The target was an FHA domain-containing protein from bacteria, a family best known for recognizing phosphothreonine peptides, and the binder was a nanobody. Everything reported here, structures and outcomes alike, was computed, and none of it was measured. Residues are numbered in order along each chain.

Target sequence: MEIIAYVRSVNGVEIEVAAERWAHVVEAHDYMSGNLDMVLETVAEPDFVARGRRGELLAVRLFEKTNISRKHCVVVYREEEKRGFVITAFMTSRADKIRRRGIVWERKN
Starting nanobody: QVQLQESGGGLVQAGGSLRLSCAVSGIIFSEASMYWYRQAPGKQRELVAIITNRGLAFYADSAKGRFTISRDNTKNTVYLQMDNLKPEDTAVYYCNAQILGGSYWGQGTQVTVSS

Predicted starting complex, target first:
Amino acid sequence: MEIIAYVRSVNGVEIEVAAERWAHVVEAHDYMSGNLDMVLETVAEPDFVARGRRGELLAVRLFEKTNISRKHCVVVYREEEKRGFVITAFMTSRADKIRRRGIVWERKN
Amino acid sequence: QVQLQESGGGLVQAGGSLRLSCAVSGIIFSEASMYWYRQAPGKQRELVAIITNRGLAFYADSAKGRFTISRDNTKNTVYLQMDNLKPEDTAVYYCNAQILGGSYWGQGTQVTVSS
Repeated sequence: MEIIAYVRSVNGVEIEVAAERWAHVVEAHDYMSGNLDMVLETVAEPDFVARGRRGELLAVRLFEKTNISRKHCVVVYREEEKRGFVITAFMTSRADKIRRRGIVWERKN
Repeated sequence: QVQLQESGGGLVQAGGSLRLSCAVSGIIFSEASMYWYRQAPGKQRELVAIITNRGLAFYADSAKGRFTISRDNTKNTVYLQMDNLKPEDTAVYYCNAQILGGSYWGQGTQVTVSS
């Protein structure tokens, strides 16, 4: 399994981006092609993190400009004790729906 | 027209250092995220480092602790400082600019590390 990048989450956990998972992200969401930087930045400096149904985390960050429009980037990832990994990522206009899942971390201004 | 020009490659002994530069014109550099990739003969091109338009840096495992990406928006230039070079770092190094749906590549600069 080739790891193309690492990023430290808000909990200080090292999150891996595997080449296979990145290929999956681009296959599932073609507009994500060329936006690996957006994914890494979202995990590193989210606006908030929500909990998923099966123990995954959803990091969410607003980008005022993207290759589409003003969008939130959502990165779905899992943390284990010392490391984690990205599962998928996408852009959405409906960050409000994700916020309602339960916030486990939120950026203070 | 958009141009990316890499420089600073060459031959260096193992343990040595090189600083790569990539000068960019034809886009709004401050809005671009800049990437360094490398490709060794017979291998696929691989990511080395990213610096976002806000200046956050991210690295591949092979580069962590030895390479540093930086940018100077006044000179429209991104840099890759490569320290403690190893023979396995031998590759053509390419810069890439990502800006609002655009992806632009340089022609590459050869780095050769001898034992």

The starting design laid its first two CDRs along a target helix rich in acids. In CDR1, the binder's S33 and Y35 both packed on and hydrogen-bonded to the target's D37. In CDR2, I50 packed on L36, R54 formed a salt bridge with E41 despite sitting close to the like-charged R61, L56 packed on E41 and E45, and F58 lay against V7, L40 and A44. The binder's CDR3 reached two target loops, with Q98 on G34 and L100 on K65. From the framework, D61 and K64 packed on Y6, K64 also paired with E14, and E46 sat near E2, another acid. Each design below was compared with the current lead, at first this starting design, and replaced it only if it ranked better.

The first design joined two swaps, R54L in CDR2 and G101V in CDR3. R54 held the salt bridge with the target's E41, while G101 only grazed N67. The pair ranked far worse than the starting design, and the model could not place it with confidence, so there were no new contacts to read. Leucine has no charge to offer E41, which probably hurt, though G101V may share the blame.

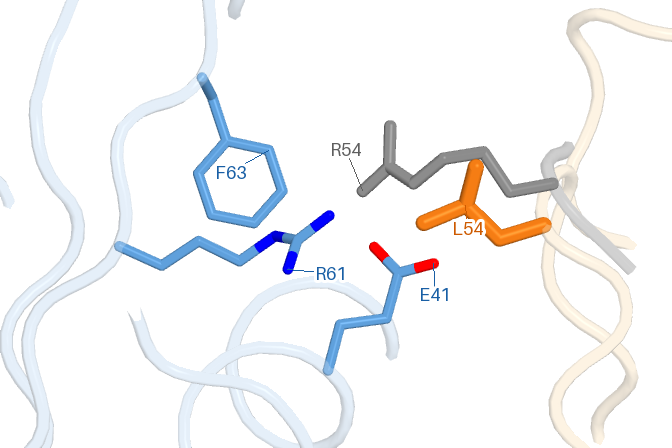
R54L in close-up, with the old side chain in gray, the new one in orange and the target's E41, R61 and F63 in blue. Here and below, any dashes link polar atoms that lie close in one sampled model; the description keeps to bonds found in a majority of the models.

The next design made one swap in CDR3, G102A. G102 had no steady contact with the target. The change was predicted to stabilize the complex, and G102A became part of the current lead. A102 touched nothing steadily either, although R54 now also packed on the target's E41. Alanine is less flexible than glycine, so a steadier loop is a possible reason.

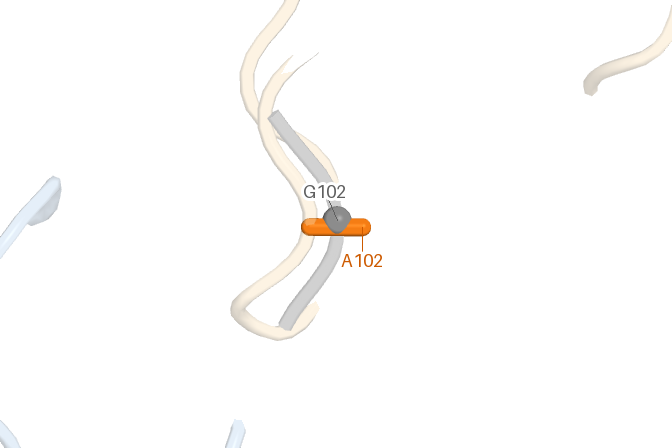
G102A in close-up, with no target residue near enough to be drawn.

Two CDR2 swaps came next, R54K and L56R. In the current lead, R54 packed on the target's E41 and formed salt bridges with E41 and E45, while L56 packed on the same two acids. Together the swaps were expected to reduce affinity greatly, and no trustworthy pose emerged. Both new residues were positive, as the acids would seem to invite, so charge alone does not explain the result. Losing leucine's greasy side chain may have mattered.

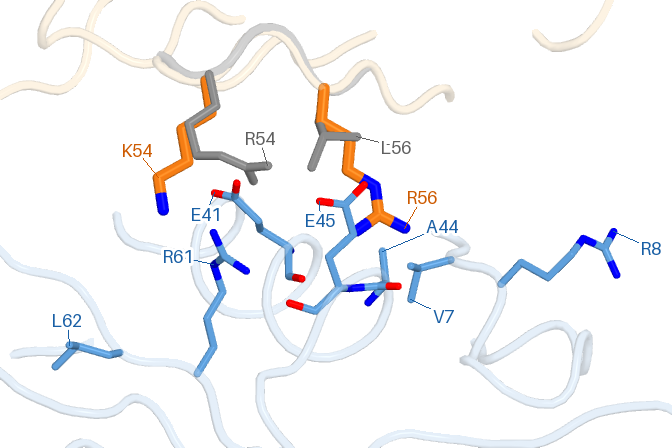
R54K and L56R laid onto the earlier design's pose, near the target's E41, E45 and R61.

In CDR1, the next design carried S33D. S33 packed on the target's D37 and hydrogen-bonded to it. This design was predicted to bind far worse, and its placement was too uncertain to show what D33 touched. The likely reason is simple: the swap set one negative charge against another.

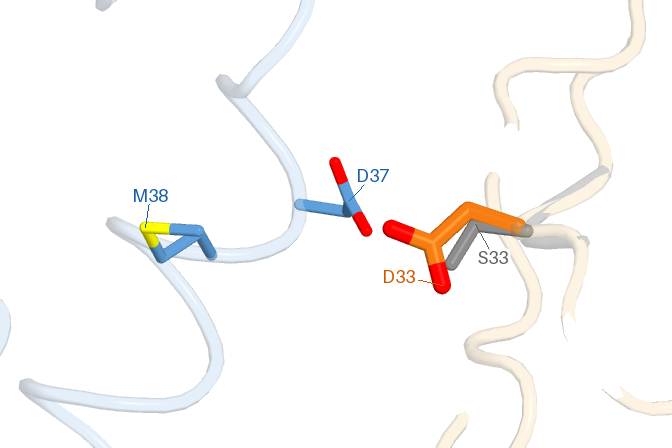
S33D laid onto the earlier design's pose, with the target's D37 and M38.

Y35D in CDR1 was then paired with R54Y in CDR2. Y35 packed on the target's D37 and hydrogen-bonded to both its side chain and its backbone; R54 held its salt bridges with E41 and E45. The pair was predicted to destabilize the complex severely, again without a reliable pose. An acid facing D37 and the loss of a positive charge near E41 and E45 would both be expected to hurt, and the design cannot separate them.

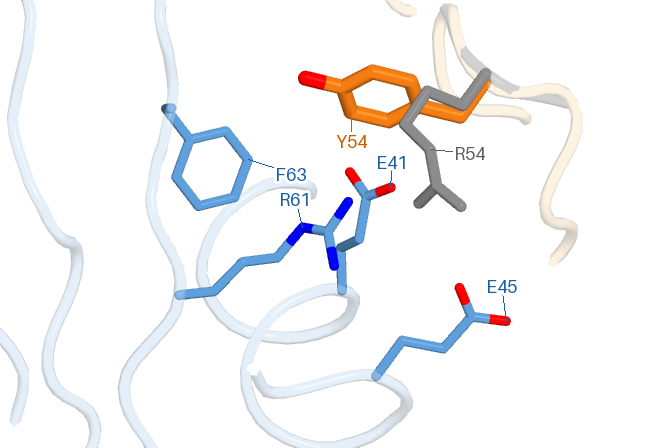
R54Y laid onto the earlier design's pose, near the target's E41, E45 and R61.

Another pair combined T52H in CDR2 with Q98P in CDR3. T52 made only slight contact with the target's D37 and E41, and Q98 packed on G34. The design ranked far worse, and the model lost its grip on how the chains fit together. Proline is rigid and may have reshaped the CDR3 loop, but the bulkier histidine could equally be at fault.

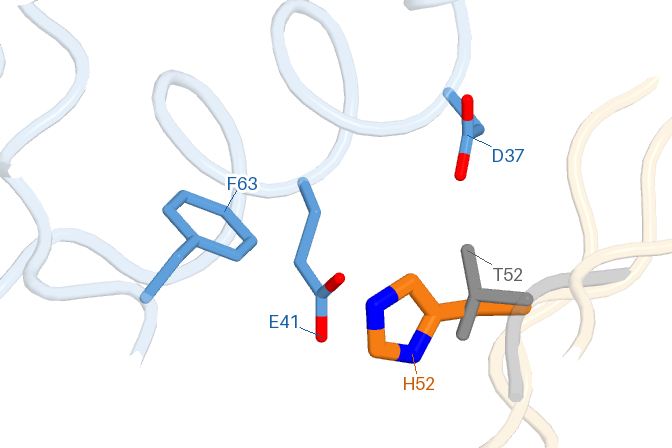
T52H laid onto the earlier design's pose, with the target's D37, E41 and F63.

R54S in CDR2 was joined by L100G in CDR3. R54 supplied the salt bridges with the target's E41 and E45, and L100 packed on K65 and T66. Affinity was expected to fall sharply. S54 kept a hydrogen bond to E41, G100 merely brushed N67, and the binder's T52 now packed on E41. One hydrogen bond probably could not replace the lost charge pairing, while glycine gave up leucine's packing.

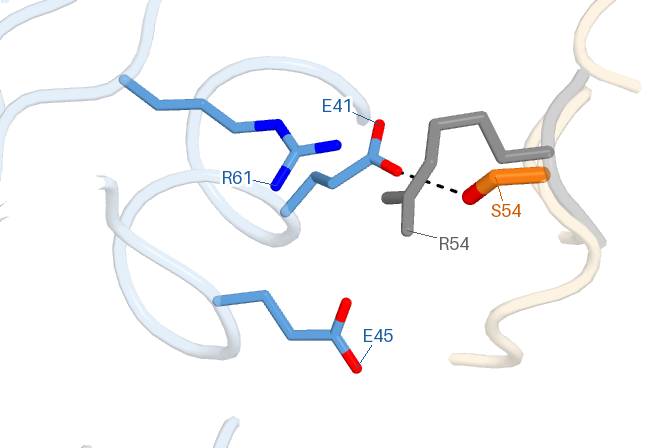
R54S in close-up, with the target's E41, E45 and R61.

The following design paired E31V in CDR1 with R54K in CDR2. E31 formed a salt bridge with the target's K65, and R54 did the same with E41 and E45. The result was predicted to bind far worse. V31 made no steady contact, and K54 still packed on E41 but showed no salt bridge. Loss of charge pairing at both positions is the likely cause, with no way to weigh one against the other.

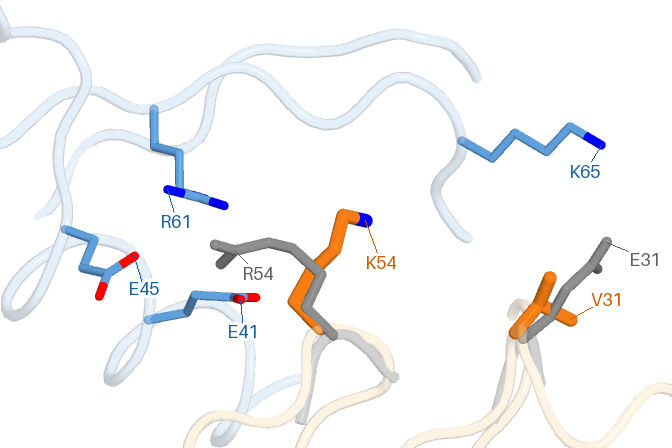
R54K and E31V in close-up, with the target's E41, E45, R61 and K65.

I28T in CDR1 and A57G in CDR2 were made together. Neither I28 nor A57 had a steady contact with the target. This design ranked better, and both swaps were carried into the current lead. T28 and G57 made no steady contact either, so the interface does not explain the gain, nor does it show which swap produced it.

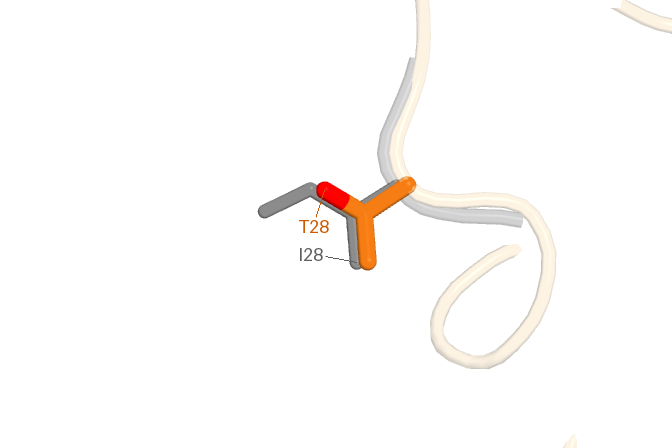
I28T in close-up, with no target residue near enough to be drawn.

Y35W in CDR1 was tried with L56R in CDR2. Y35 packed on the target's D37 and hydrogen-bonded to its side chain and backbone, and L56 packed on E41 and E45. The complex was predicted to be strongly destabilized. W35 packed on L36 and D37 without those hydrogen bonds. R56 did gain a salt bridge with E45, but the binder's R54 lost its own, which suggests that the two arginines competed for one acid.

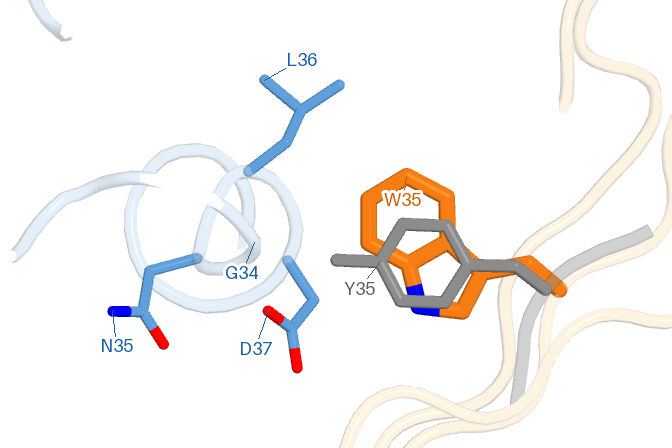
Y35W in close-up, with the target's G34, N35, L36 and D37.

Position 33 in CDR1 came up again, this time alone, as S33A. S33 packed on the target's D37 and hydrogen-bonded to it. The swap was expected to enhance affinity, and it joined the current lead. A33 still packed on D37 but made no hydrogen bond. A plausible reading is that this bond did not repay the cost of burying a polar group, and that a small nonpolar side chain suited the spot better.

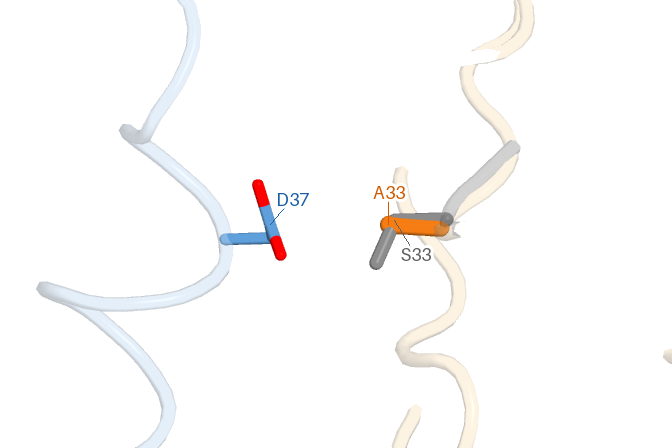
S33A in close-up, with the target's D37.

A33S, which put serine back in CDR1, was then combined with Q98K in CDR3. A33 packed on the target's D37, and Q98 packed on G34. The pair ranked far worse than the current lead. S33 regained its hydrogen bond to D37 and K98 still packed on G34, but the binder's Y35 lost a hydrogen bond to the backbone of L36. These modest changes do not fully account for so large a drop, or show which swap caused it.

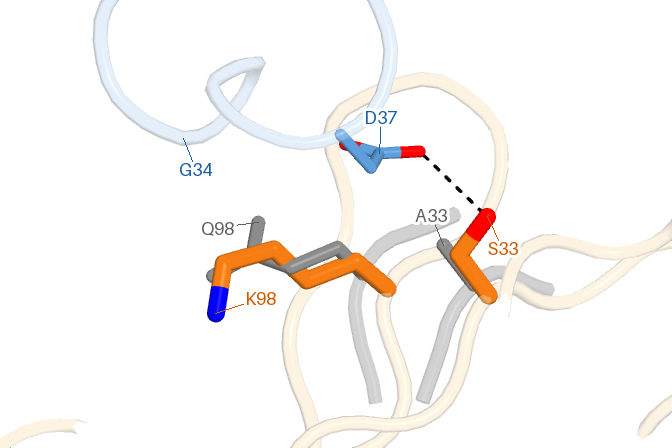
A33S and Q98K in close-up, with the target's G34 and D37.

G101L in CDR3 was tested alone. G101 only skimmed the target's N67. The swap was predicted to make binding much worse, even though L101 packed on N67, a contact glycine had not made. Elsewhere, the binder's F58 lost its packing on E41. The bulk of leucine probably disturbed a loop that needed glycine there.

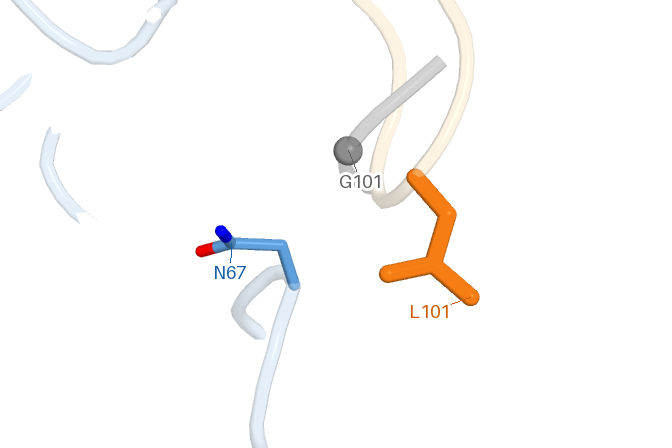
G101L in close-up, with the target's N67.

Next door in CDR3, A102S replaced the alanine of the current lead, a residue with no steady contact with the target. The design ranked about level with the lead, which was kept. S102 made no steady contact either. Serine is nearly as small as alanine, which may be why so little changed.

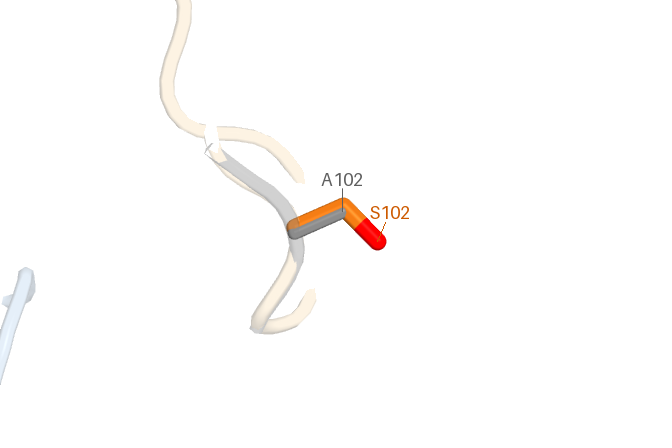
A102S in close-up, with no target residue near enough to be drawn.

A33E brought a longer acid to CDR1, where A33 packed on the target's D37. It was expected to reduce affinity drastically, and no dependable pose was found. Repulsion between E33 and D37 is the likely reason, perhaps made worse by the larger side chain.

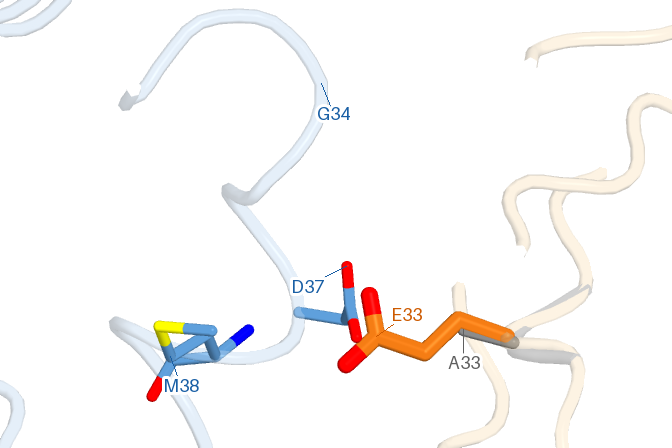
A33E laid onto the earlier design's pose, with the target's G34, D37 and M38.

In CDR2, L56Y and F58H were introduced together. L56 packed on the target's E41 and E45, and F58 packed on V7, L40, E41 and A44. The design ranked far worse, with its pose left unresolved. Histidine is more polar than phenylalanine and probably suited that largely greasy pocket poorly, but the part played by L56Y remains unknown.

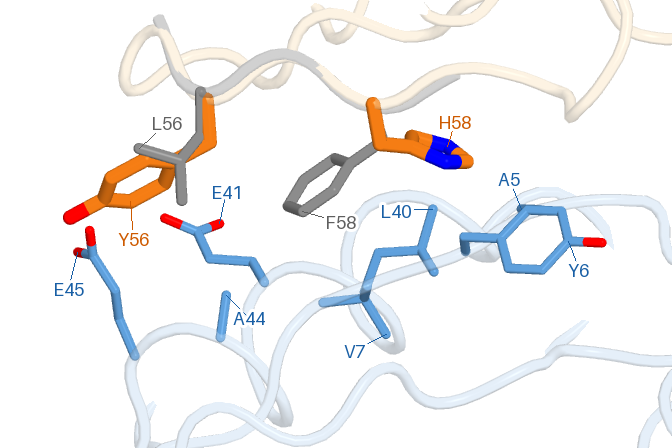
F58H and L56Y laid onto the earlier design's pose, near the target's V7, L40, E41, A44 and E45.

L56F then changed position 56 alone. L56 packed on the target's E41 and E45. The swap was predicted to weaken binding greatly. F56 packed on E45 only, and the binder's R54 lost its salt bridge with that same acid. The larger aromatic ring probably fitted less well and disturbed its neighbor.

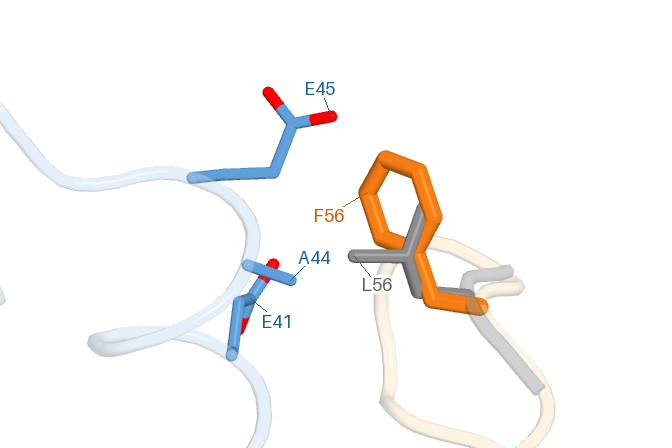
L56F in close-up, with the target's E41, A44 and E45.

F58D, also a single CDR2 swap, replaced the phenylalanine that packed on the target's V7, L40, E41 and A44. The complex was predicted to be badly destabilized, and its arrangement could not be modelled with confidence. A charged side chain is a poor match for V7, L40 and A44, and it would also sit near the like-charged E41.

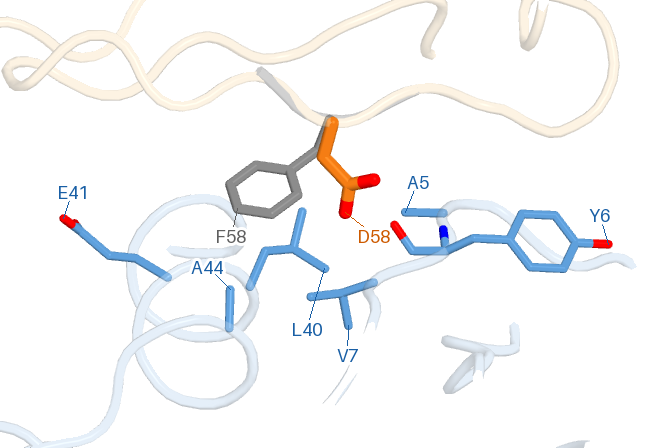
F58D laid onto the earlier design's pose, with the target's V7, L40, E41 and A44.

Another CDR2 pair was T52R with Y59N. T52 packed on the target's E41, while Y59 had only light contact with A5 and Y6. The design was predicted to bind far worse, and its pose was too doubtful to interpret. Arginine's charge should have suited E41, so its size may have been the trouble, unless the loss of tyrosine at 59 was to blame.

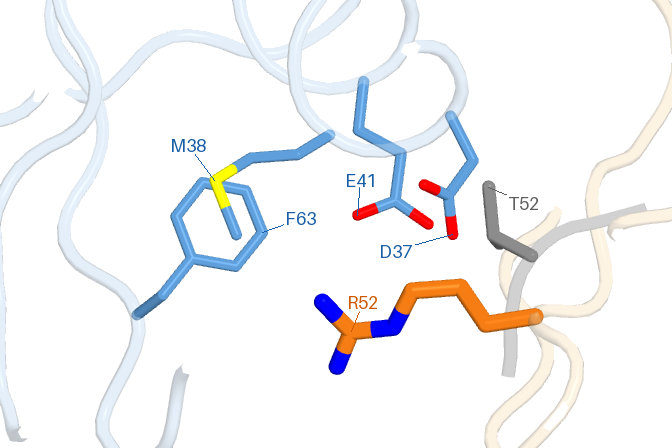
T52R in close-up, with the target's D37, M38, E41 and F63.

The best design overall therefore carried G102A, I28T, A57G and S33A, and it ranked far better than the starting design.

Best design: QVQLQESGGGLVQAGGSLRLSCAVSGITFSEAAMYWYRQAPGKQRELVAIITNRGLGFYADSAKGRFTISRDNTKNTVYLQMDNLKPEDTAVYYCNAQILGASYWGQGTQVTVSS

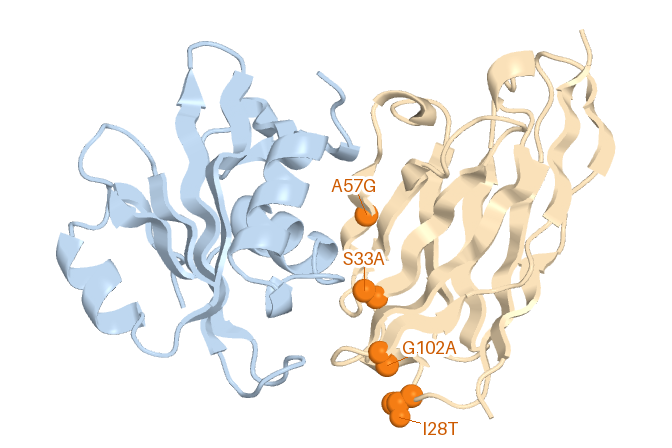
The whole complex, with the target in pale blue, the binder in pale orange and the side chains that differ from the start as orange spheres.

The predictions favor a binder that meets this target's acidic helix with a mix of greasy and positive side chains. Position 58 needs a large, greasy aromatic against V7, L40 and A44; aspartate alone failed there. Position 56 favors leucine, since even phenylalanine alone ranked far worse. Position 54 appears to want arginine to pair with E41 and E45, although every replacement there was tested alongside another swap. Next to D37, position 33 favors a small, uncharged side chain, alanine above all, and acids should be avoided. Tyrosine at 35 looks valuable for its hydrogen bonds and packing, but its replacements were also tested only in pairs.

In CDR3, glycine is favored over leucine at 101, while 102 accepts alanine or serine. The evidence for keeping E31, T52, Q98 and L100 is weaker, because their swaps always came with others. K64, paired with E14, was never varied. Finally, the gain from I28T with A57G shows that positions without steady target contact can still matter, even when the interface cannot say why.